Fitting a nanobody to a helix and strand of alpha-acetolactate decarboxylase

This site on alpha-acetolactate decarboxylase from Flavobacteriales poses a problem of mixed chemistry. A helix displays hydrophobic side chains among glutamates, with a strand and a loop arginine nearby, so a binder has to cover nonpolar surface while accommodating charges of both signs. The structures and binding effects described here, however plausible, are predictions and have not been measured.

Target sequence: MRSLGILAAISLLLSSCSKSINSTEVYPVSAMKKVMMGEDLSQNIKWDTLNKDFLFAVAPLGRIEGEVTIIDGEMFVSSVGEDQAVIINNSWDITSPFAVYTFVENWTTYKHNLSISSEDELQEQIELIAEAHGYDLDNDAFAFRLKGHFNQLDYHIISKPKDEQEHNHELHKKAKKHYYLTDVDGELIGFYSRNHEGIFTHKGSYVHVHFVSSNKDHAGHIENLEINAKVEILLPTK

Starting nanobody, numbered sequentially along the chain: DVQLVESGGGLVQPGGSLRLSCAASESISSSTPMAWYRQGPGEQRELVAVIFSEDSTLYADSVKGRFTISRDNAKNMVYLLMSNLRPEDTAVYYCNRRRRGPWGQGTQVTVSS

This is the structural model for those sequences.
Amino acid sequence: MRSLGILAAISLLLSSCSKSINSTEVYPVSAMKKVMMGEDLSQNIKWDTLNKDFLFAVAPLGRIEGEVTIIDGEMFVSSVGEDQAVIINNSWDITSPFAVYTFVENWTTYKHNLSISSEDELQEQIELIAEAHGYDLDNDAFAFRLKGHFNQLDYHIISKPKDEQEHNHELHKKAKKHYYLTDVDGELIGFYSRNHEGIFTHKGSYVHVHFVSSNKDHAGHIENLEINAKVEILLPTK
Amino acid sequence: DVQLVESGGGLVQPGGSLRLSCAASESISSSTPMAWYRQGPGEQRELVAVIFSEDSTLYADSVKGRFTISRDNAKNMVYLLMSNLRPEDTAVYYCNRRRRGPWGQGTQVTVSS
């Protein structure tokens, strides 16, 4: 009965100049607030069930024991090993309790000399660039990427002890293991929305951003950054 | 926080030029982006130009090639040089260092015969 899709497929060939609305669409899974407060630790996404083509995502791993970062279908699962070593693996046989993801085939690159010394400044400069290029900041949710040199990049990997049975905000905050990098090249993958605080951005913030180093030995949720360089800002092609 | 005062607006004929000025009450870091916005009659406020650094600027399509944003950090000034003005450029123009406000009074630009 839903065979009307045959007619829609024919029509889609005639409107090829209109890029898919999905190039800017983001998909939240559950809510950060519920998970981080310990209200729902159900595994609400199984990553091996998703199409990997053009996939971008940020999420915590499983029961708050690591970080998930996906860039163009490449998985980075970061966890904490002995002596606080960073462990990176690429397994798709994993789950997350909440996430935000998107599928973006085509990115437009904007090159700018930027000076950024905090996540708030990153957010503000992404807002300026996105607004100038046709994004409606009040209504659009979108992914963004930044490639370049970081004078400083601080990130965490959340790593709840396996023997800790209690789940609450304070325990999850204490479970963060912090890493401090200087003079590193890498890529940010972030999600912007003014309408998803507590869902996929923290209260008081419109962004959720992960980092992957160029040599792929560091990945996690950013805490702080310093950029004073020409960088590439990538936004989904509209 | 930092006070921003816009000036330099006025009445001008189509094809004319104006230079808007934005005076800051204290030094603004050269690393802080500065922007011009405008709000026409019955319209939403819209981004016109951004300066991230002297070599890194951004313009709305409607003004690209006609407007130039610049800054003089020694004087705590941001400028918008507007040329080849059109009636649709009629608006109150605002500068802002923080996209979220607060906004100043702005400066009125009226392009009319």

At the outset, the binder's Pro33, Leu47, Val50, Phe52 and Leu58 cover the target helix around Leu128, Ile129 and Ala132. Ser56 in CDR2 hydrogen bonds to the strand, while Arg99 and Arg100 in CDR3 pair with the helix glutamates.

The first round puts leucine in place of the binder's Glu54, a CDR2 residue with no consistent target contact. Predicted binding is on par with that of the starting design, which is retained. The leucine rests against target Asn113, but this small contact apparently adds little.

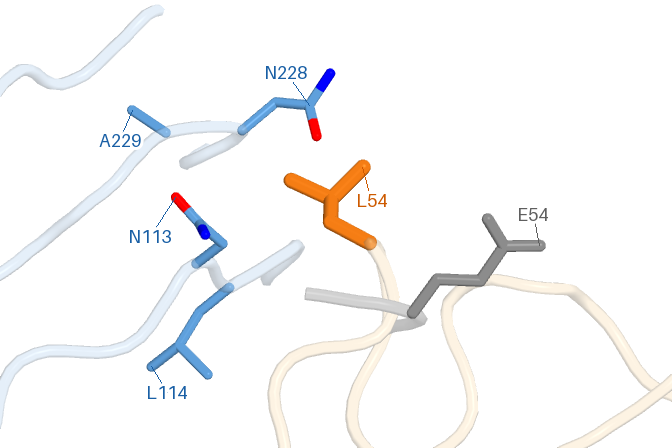
Leucine (orange) in place of Glu54 (gray, overlaid from the earlier binder), with target Asn113, Leu114, Asn228 and Ala229 in blue. In every panel, a dashed line is a polar contact in that particular model; the text follows the consensus of the predictions, so the two can differ.

Round two combines isoleucine in place of Leu58 with serine in place of Arg99. Leu58 touches target Ile129, Ala132 and His133; Arg99 lies against target Glu127 and Leu137 and pairs with Glu131, close to Arg194. In this variant, predicted recognition of the target is better, and both mutations are carried forward. Ile58 trades target Ile129 for His112, Ser99 hydrogen bonds to target Glu127 and Arg194, and the binder's Tyr37 now bonds to target Glu131. Replacing charge repulsion with a hydrogen bond plausibly helps, though neither mutation can be credited alone.

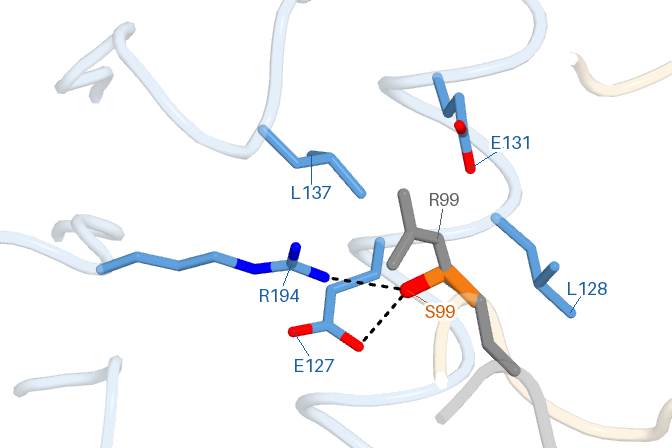
Serine in place of Arg99, with target Glu127, Glu131, Leu137 and Arg194.

Next comes lysine in place of Ser99, the residue bridging target Glu127 and Arg194. This mutation is predicted to impair binding severely, so serine stays. Both hydrogen bonds disappear, as does the one from binder Tyr37 to target Glu131. Lysine returns a positive charge to the neighborhood of Arg194, the likely source of trouble.

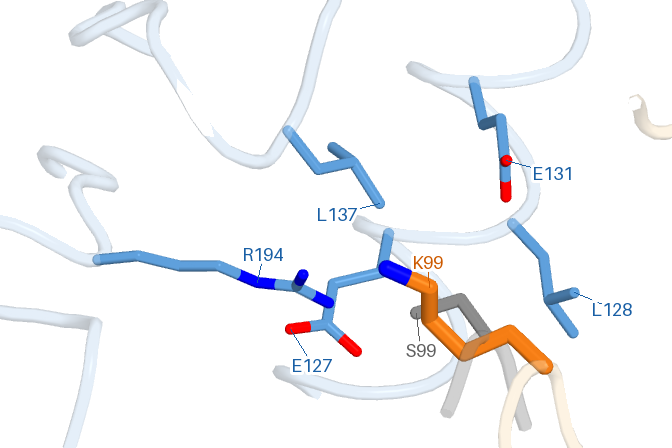
Lysine in place of Ser99, with target Glu127, Glu131 and Arg194.

Round four concerns threonine in place of Val50, which just grazes target Leu128. Modelled binding worsens, and valine is kept. Threonine makes only glancing contact with target Ala132, and binder Tyr37 comes away from Leu128. Since the two side chains are similar in shape, the cost probably comes from setting a hydroxyl against a nonpolar surface.

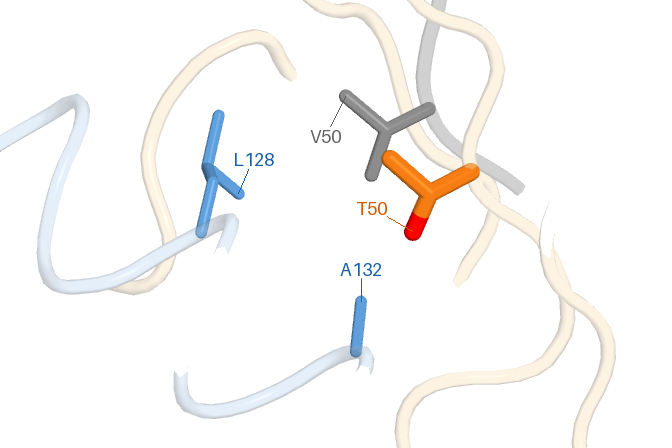
Threonine in place of Val50, with target Leu128 and Ala132.

Round five pairs threonine in place of Phe52 with lysine in place of Ser56. The phenyl ring sits against target His112, Leu114 and Ile129, and the serine hydrogen bonds to His112. Predicted binding is far worse than that of the best design so far, and the pair is dropped. The variant cannot be placed reliably on the target, leaving no contacts to interpret. Losing the ring or crowding the strand could each be responsible.

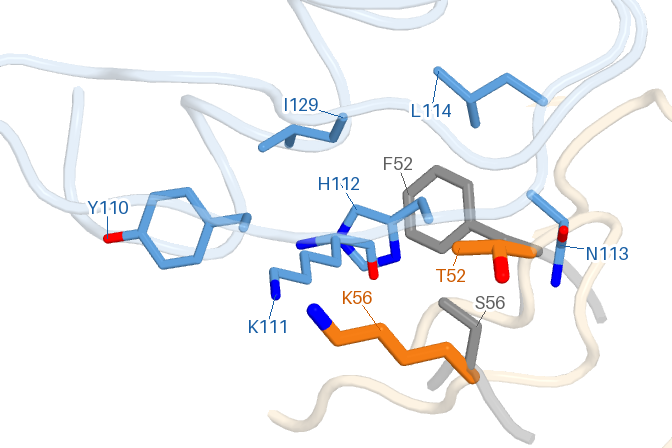
Threonine in place of Phe52 and lysine in place of Ser56, overlaid on the earlier pose, with target His112, Asn113, Leu114 and Ile129.

Round six puts tyrosine in place of Arg100, which by now only brushes target Arg194 and Tyr206. Computed recognition is better in this variant, which becomes the best design so far. Tyr100 hydrogen bonds to target Glu124, and binder Glu54 settles against target Asn113. The gain may reflect these contacts, the removal of another positive charge near Arg194, or both.

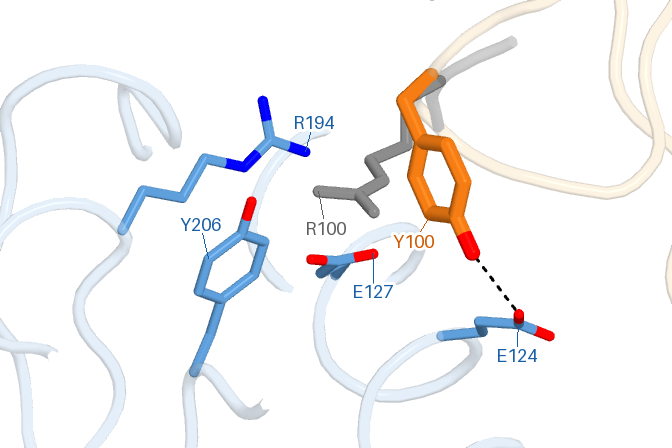
Tyrosine in place of Arg100, with target Glu124, Glu127, Arg194 and Tyr206.

Round seven introduces arginine in place of Ser56 and threonine in place of Ser99. The first serine bonds to target His112, the second to target Glu127 and Arg194. Together the mutations are expected to weaken binding greatly, and neither is kept. No trustworthy pose emerges. A long cation at position 56, shared with round five, is a suspect, but this pair cannot separate the two effects.

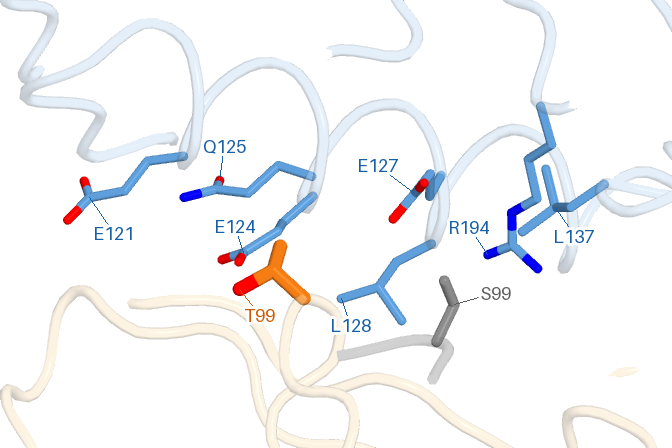
Threonine in place of Ser99, overlaid on the earlier pose, with target Glu127, Leu128, Leu137 and Arg194.

In round eight the mutations are tyrosine in place of Ser53 and aspartate in place of Glu54. Both original residues meet target Asn113, the serine through a hydrogen bond to its backbone. Predicted binding worsens sharply, and the pair is set aside. Yet Tyr53 spreads over target Asn113, Leu114 and Ser115, and Asp54 bonds to the backbone and side chain of Asn113. Binder Phe52 does lose target Leu114, but the contacts hardly explain so large a drop.

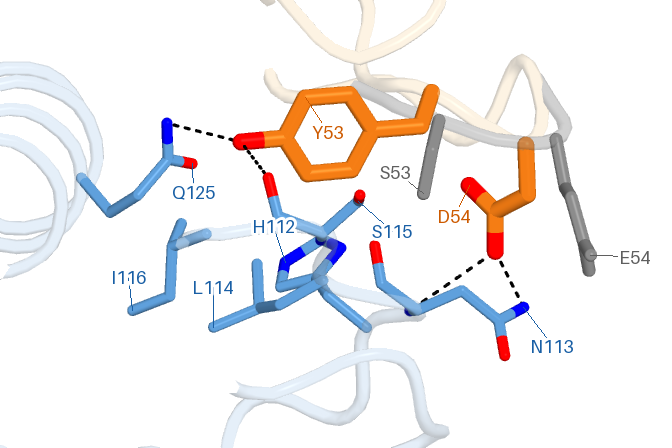
Tyrosine in place of Ser53 and aspartate in place of Glu54, with target Asn113, Leu114 and Ser115.

Round nine tries tryptophan in place of Phe52, currently nestled against target Leu114, Gln125 and Ile129. Modelled binding is far worse than that of the best design so far, so phenylalanine remains. The indole touches target His112 and Ile129 and hydrogen bonds to Gln125, but binder Val50 and Glu54 lose their respective contacts with target Leu128 and Asn113. The larger ring seems to disturb its neighbors' fit.

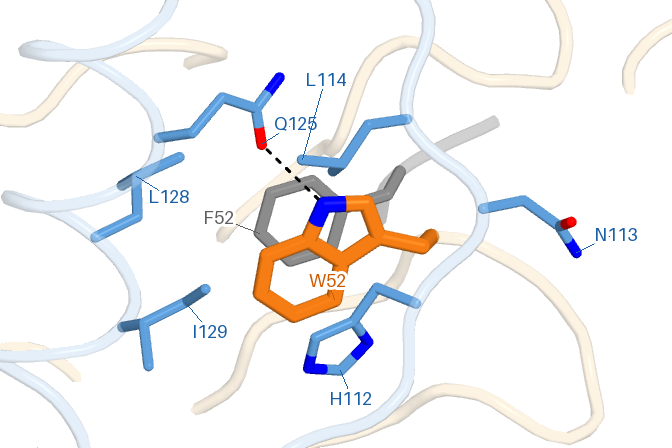
Tryptophan in place of Phe52, with target His112, Leu114, Gln125 and Ile129.

Round ten puts phenylalanine in place of Ser53, which bonds to the target backbone at Asn113. The variant is predicted to recognize the target better, and it is carried forward. The ring covers target Asn113, Leu114, Ser115 and Asn228. Binder Ser56 picks up a bond to the Asn113 backbone, and Phe52 regains target Leu128. Burying more strand surface probably outweighs the lost serine bond. This suggests that the difficulty in round eight lies with the tyrosine hydroxyl, the aspartate or their combination, since a ring can fit here.

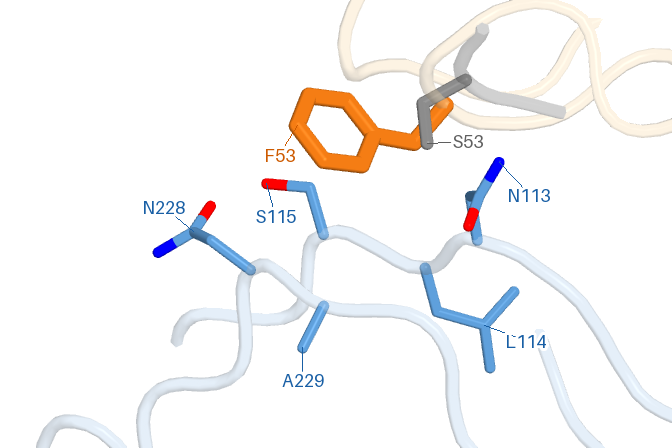
Phenylalanine in place of Ser53, with target Asn113, Leu114, Ser115 and Asn228.

Round eleven brings phenylalanine in place of Tyr100, the hydrogen bond partner of target Glu124. This probably makes little difference to predicted binding, and tyrosine stays. Phe100 lacks that bond and only skims target Glu127 and Arg194. The bond therefore looks dispensable, and the gain in round six may owe more to removing arginine or introducing a ring.

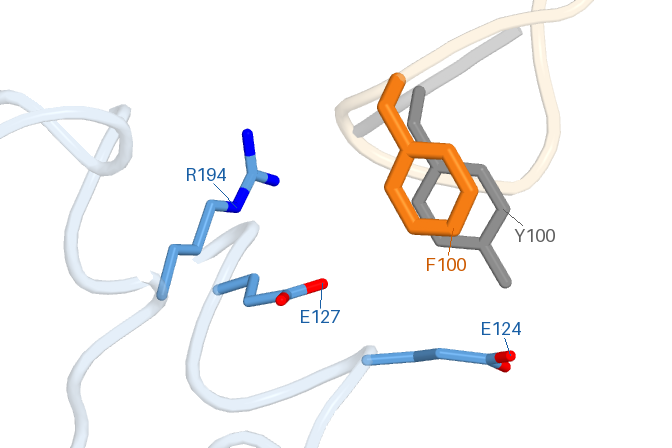
Phenylalanine in place of Tyr100, with target Glu124, Glu127 and Arg194.

Round twelve turns to threonine in place of Arg97, a CDR3 residue that scarcely reaches target Leu128. Computed binding holds, and the best design so far is unchanged. Threonine makes equally marginal contact, suggesting that this position contributes little to the interface.

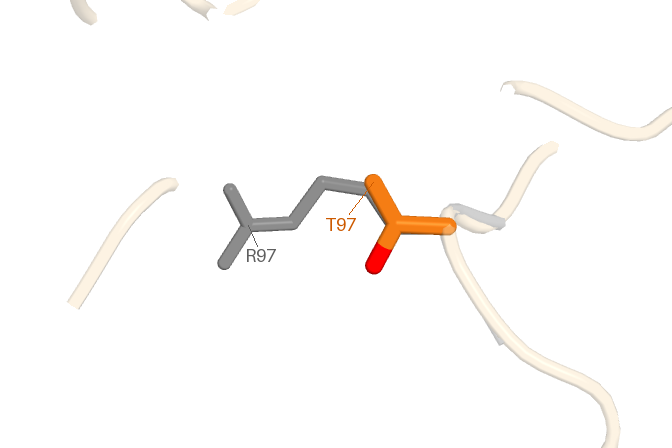
Threonine in place of Arg97, with no target residue near enough to be drawn.

Round thirteen puts glutamine in place of Ser56, which lies against the target strand and bonds to His112 and the backbone of Asn113. Predicted binding is worse than that of the best design so far, and serine is retained. Glutamine keeps a bond to His112 but reaches the target backbone at Lys111 instead, while binder Phe52 loses target Leu114 and Gln125. The extra length probably shifts CDR2, which would also fit the results for the pairs containing lysine or arginine here.

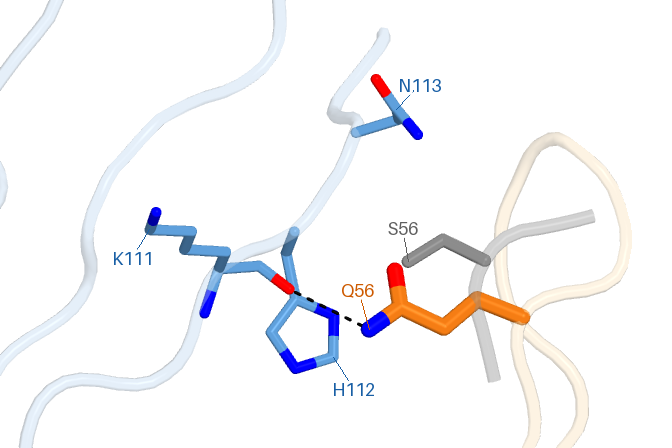
Glutamine in place of Ser56, with target Lys111, His112 and Asn113.

Round fourteen combines tyrosine in place of Phe52 with serine in place of Ile58. Phe52 contacts target Leu114, Gln125, Leu128 and Ile129, while Ile58 contacts target His112, Ile129 and Ala132. Predicted recognition is much poorer in this variant, which is discarded. Its position on the target is too uncertain to read. Both mutations add hydroxyls to a largely hydrophobic patch, a plausible cost that cannot be assigned to either alone.

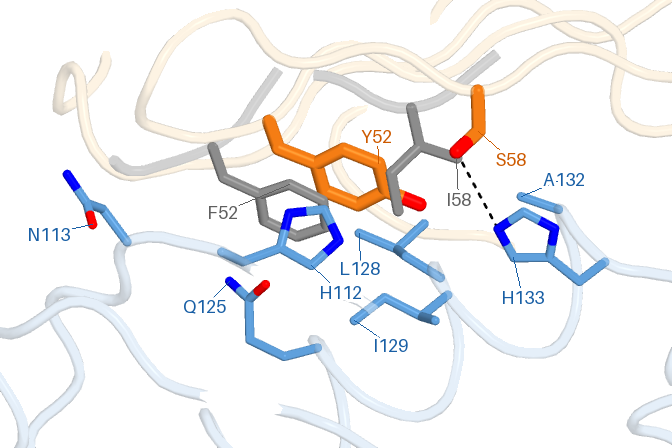
Tyrosine in place of Phe52 and serine in place of Ile58, overlaid on the earlier pose, with target His112, Leu128, Ile129 and Ala132.

Round fifteen takes threonine in place of Ser99 by itself, at the bridge between target Glu127 and Arg194. The mutation is expected to leave binding about the same, so serine stays. Threonine preserves both hydrogen bonds and adds contact with target Glu127, Leu128 and Leu137, without evident benefit. This tolerance points to Arg56 as the likelier problem in round seven, although the two backgrounds differ at position 53.

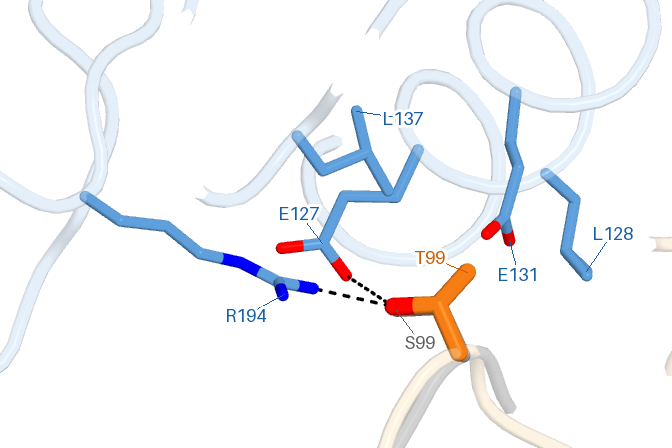
Threonine in place of Ser99, with target Glu127, Leu128, Leu137 and Arg194.

The best design overall carries Phe53, Ile58, Ser99 and Tyr100. It is predicted to bind far better than the starting nanobody, with a confidently modelled interface.

Final sequence: DVQLVESGGGLVQPGGSLRLSCAASESISSSTPMAWYRQGPGEQRELVAVIFFEDSTIYADSVKGRFTISRDNAKNMVYLLMSNLRPEDTAVYYCNRRSYGPWGQGTQVTVSS

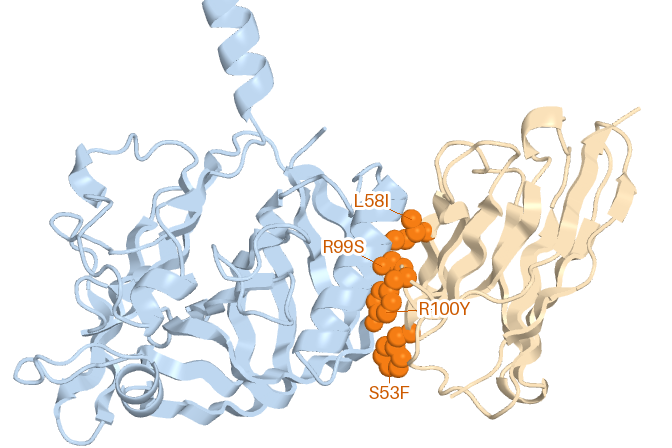
The final complex, with the target pale blue, the binder pale orange and the side chains that differ from the start as orange spheres.

For this target, the predictions favor a closely fitted hydrophobic center, with the binder's Pro33, Leu47, Val50, Phe52 and Ile58 covering the helix. Phenylalanine is the preferred residue of those tried at 52, where tryptophan is costly, and every variant adding a hydroxyl at 50, 52 or 58 fares worse, though only the change at 50 is seen alone. Along the target strand, they favor a phenyl ring at binder position 53 and a small hydrogen bonding serine at 56, where longer side chains are best avoided.

At the charged edge, they favor serine or threonine at binder position 99 to bridge target Glu127 and Arg194, with binder Tyr37 serving target Glu131. A neutral aromatic, tyrosine or phenylalanine, suits position 100. Despite the helix glutamates, positive charge at 99 or 100 is disfavored, probably because the target's own Arg194 lies so close.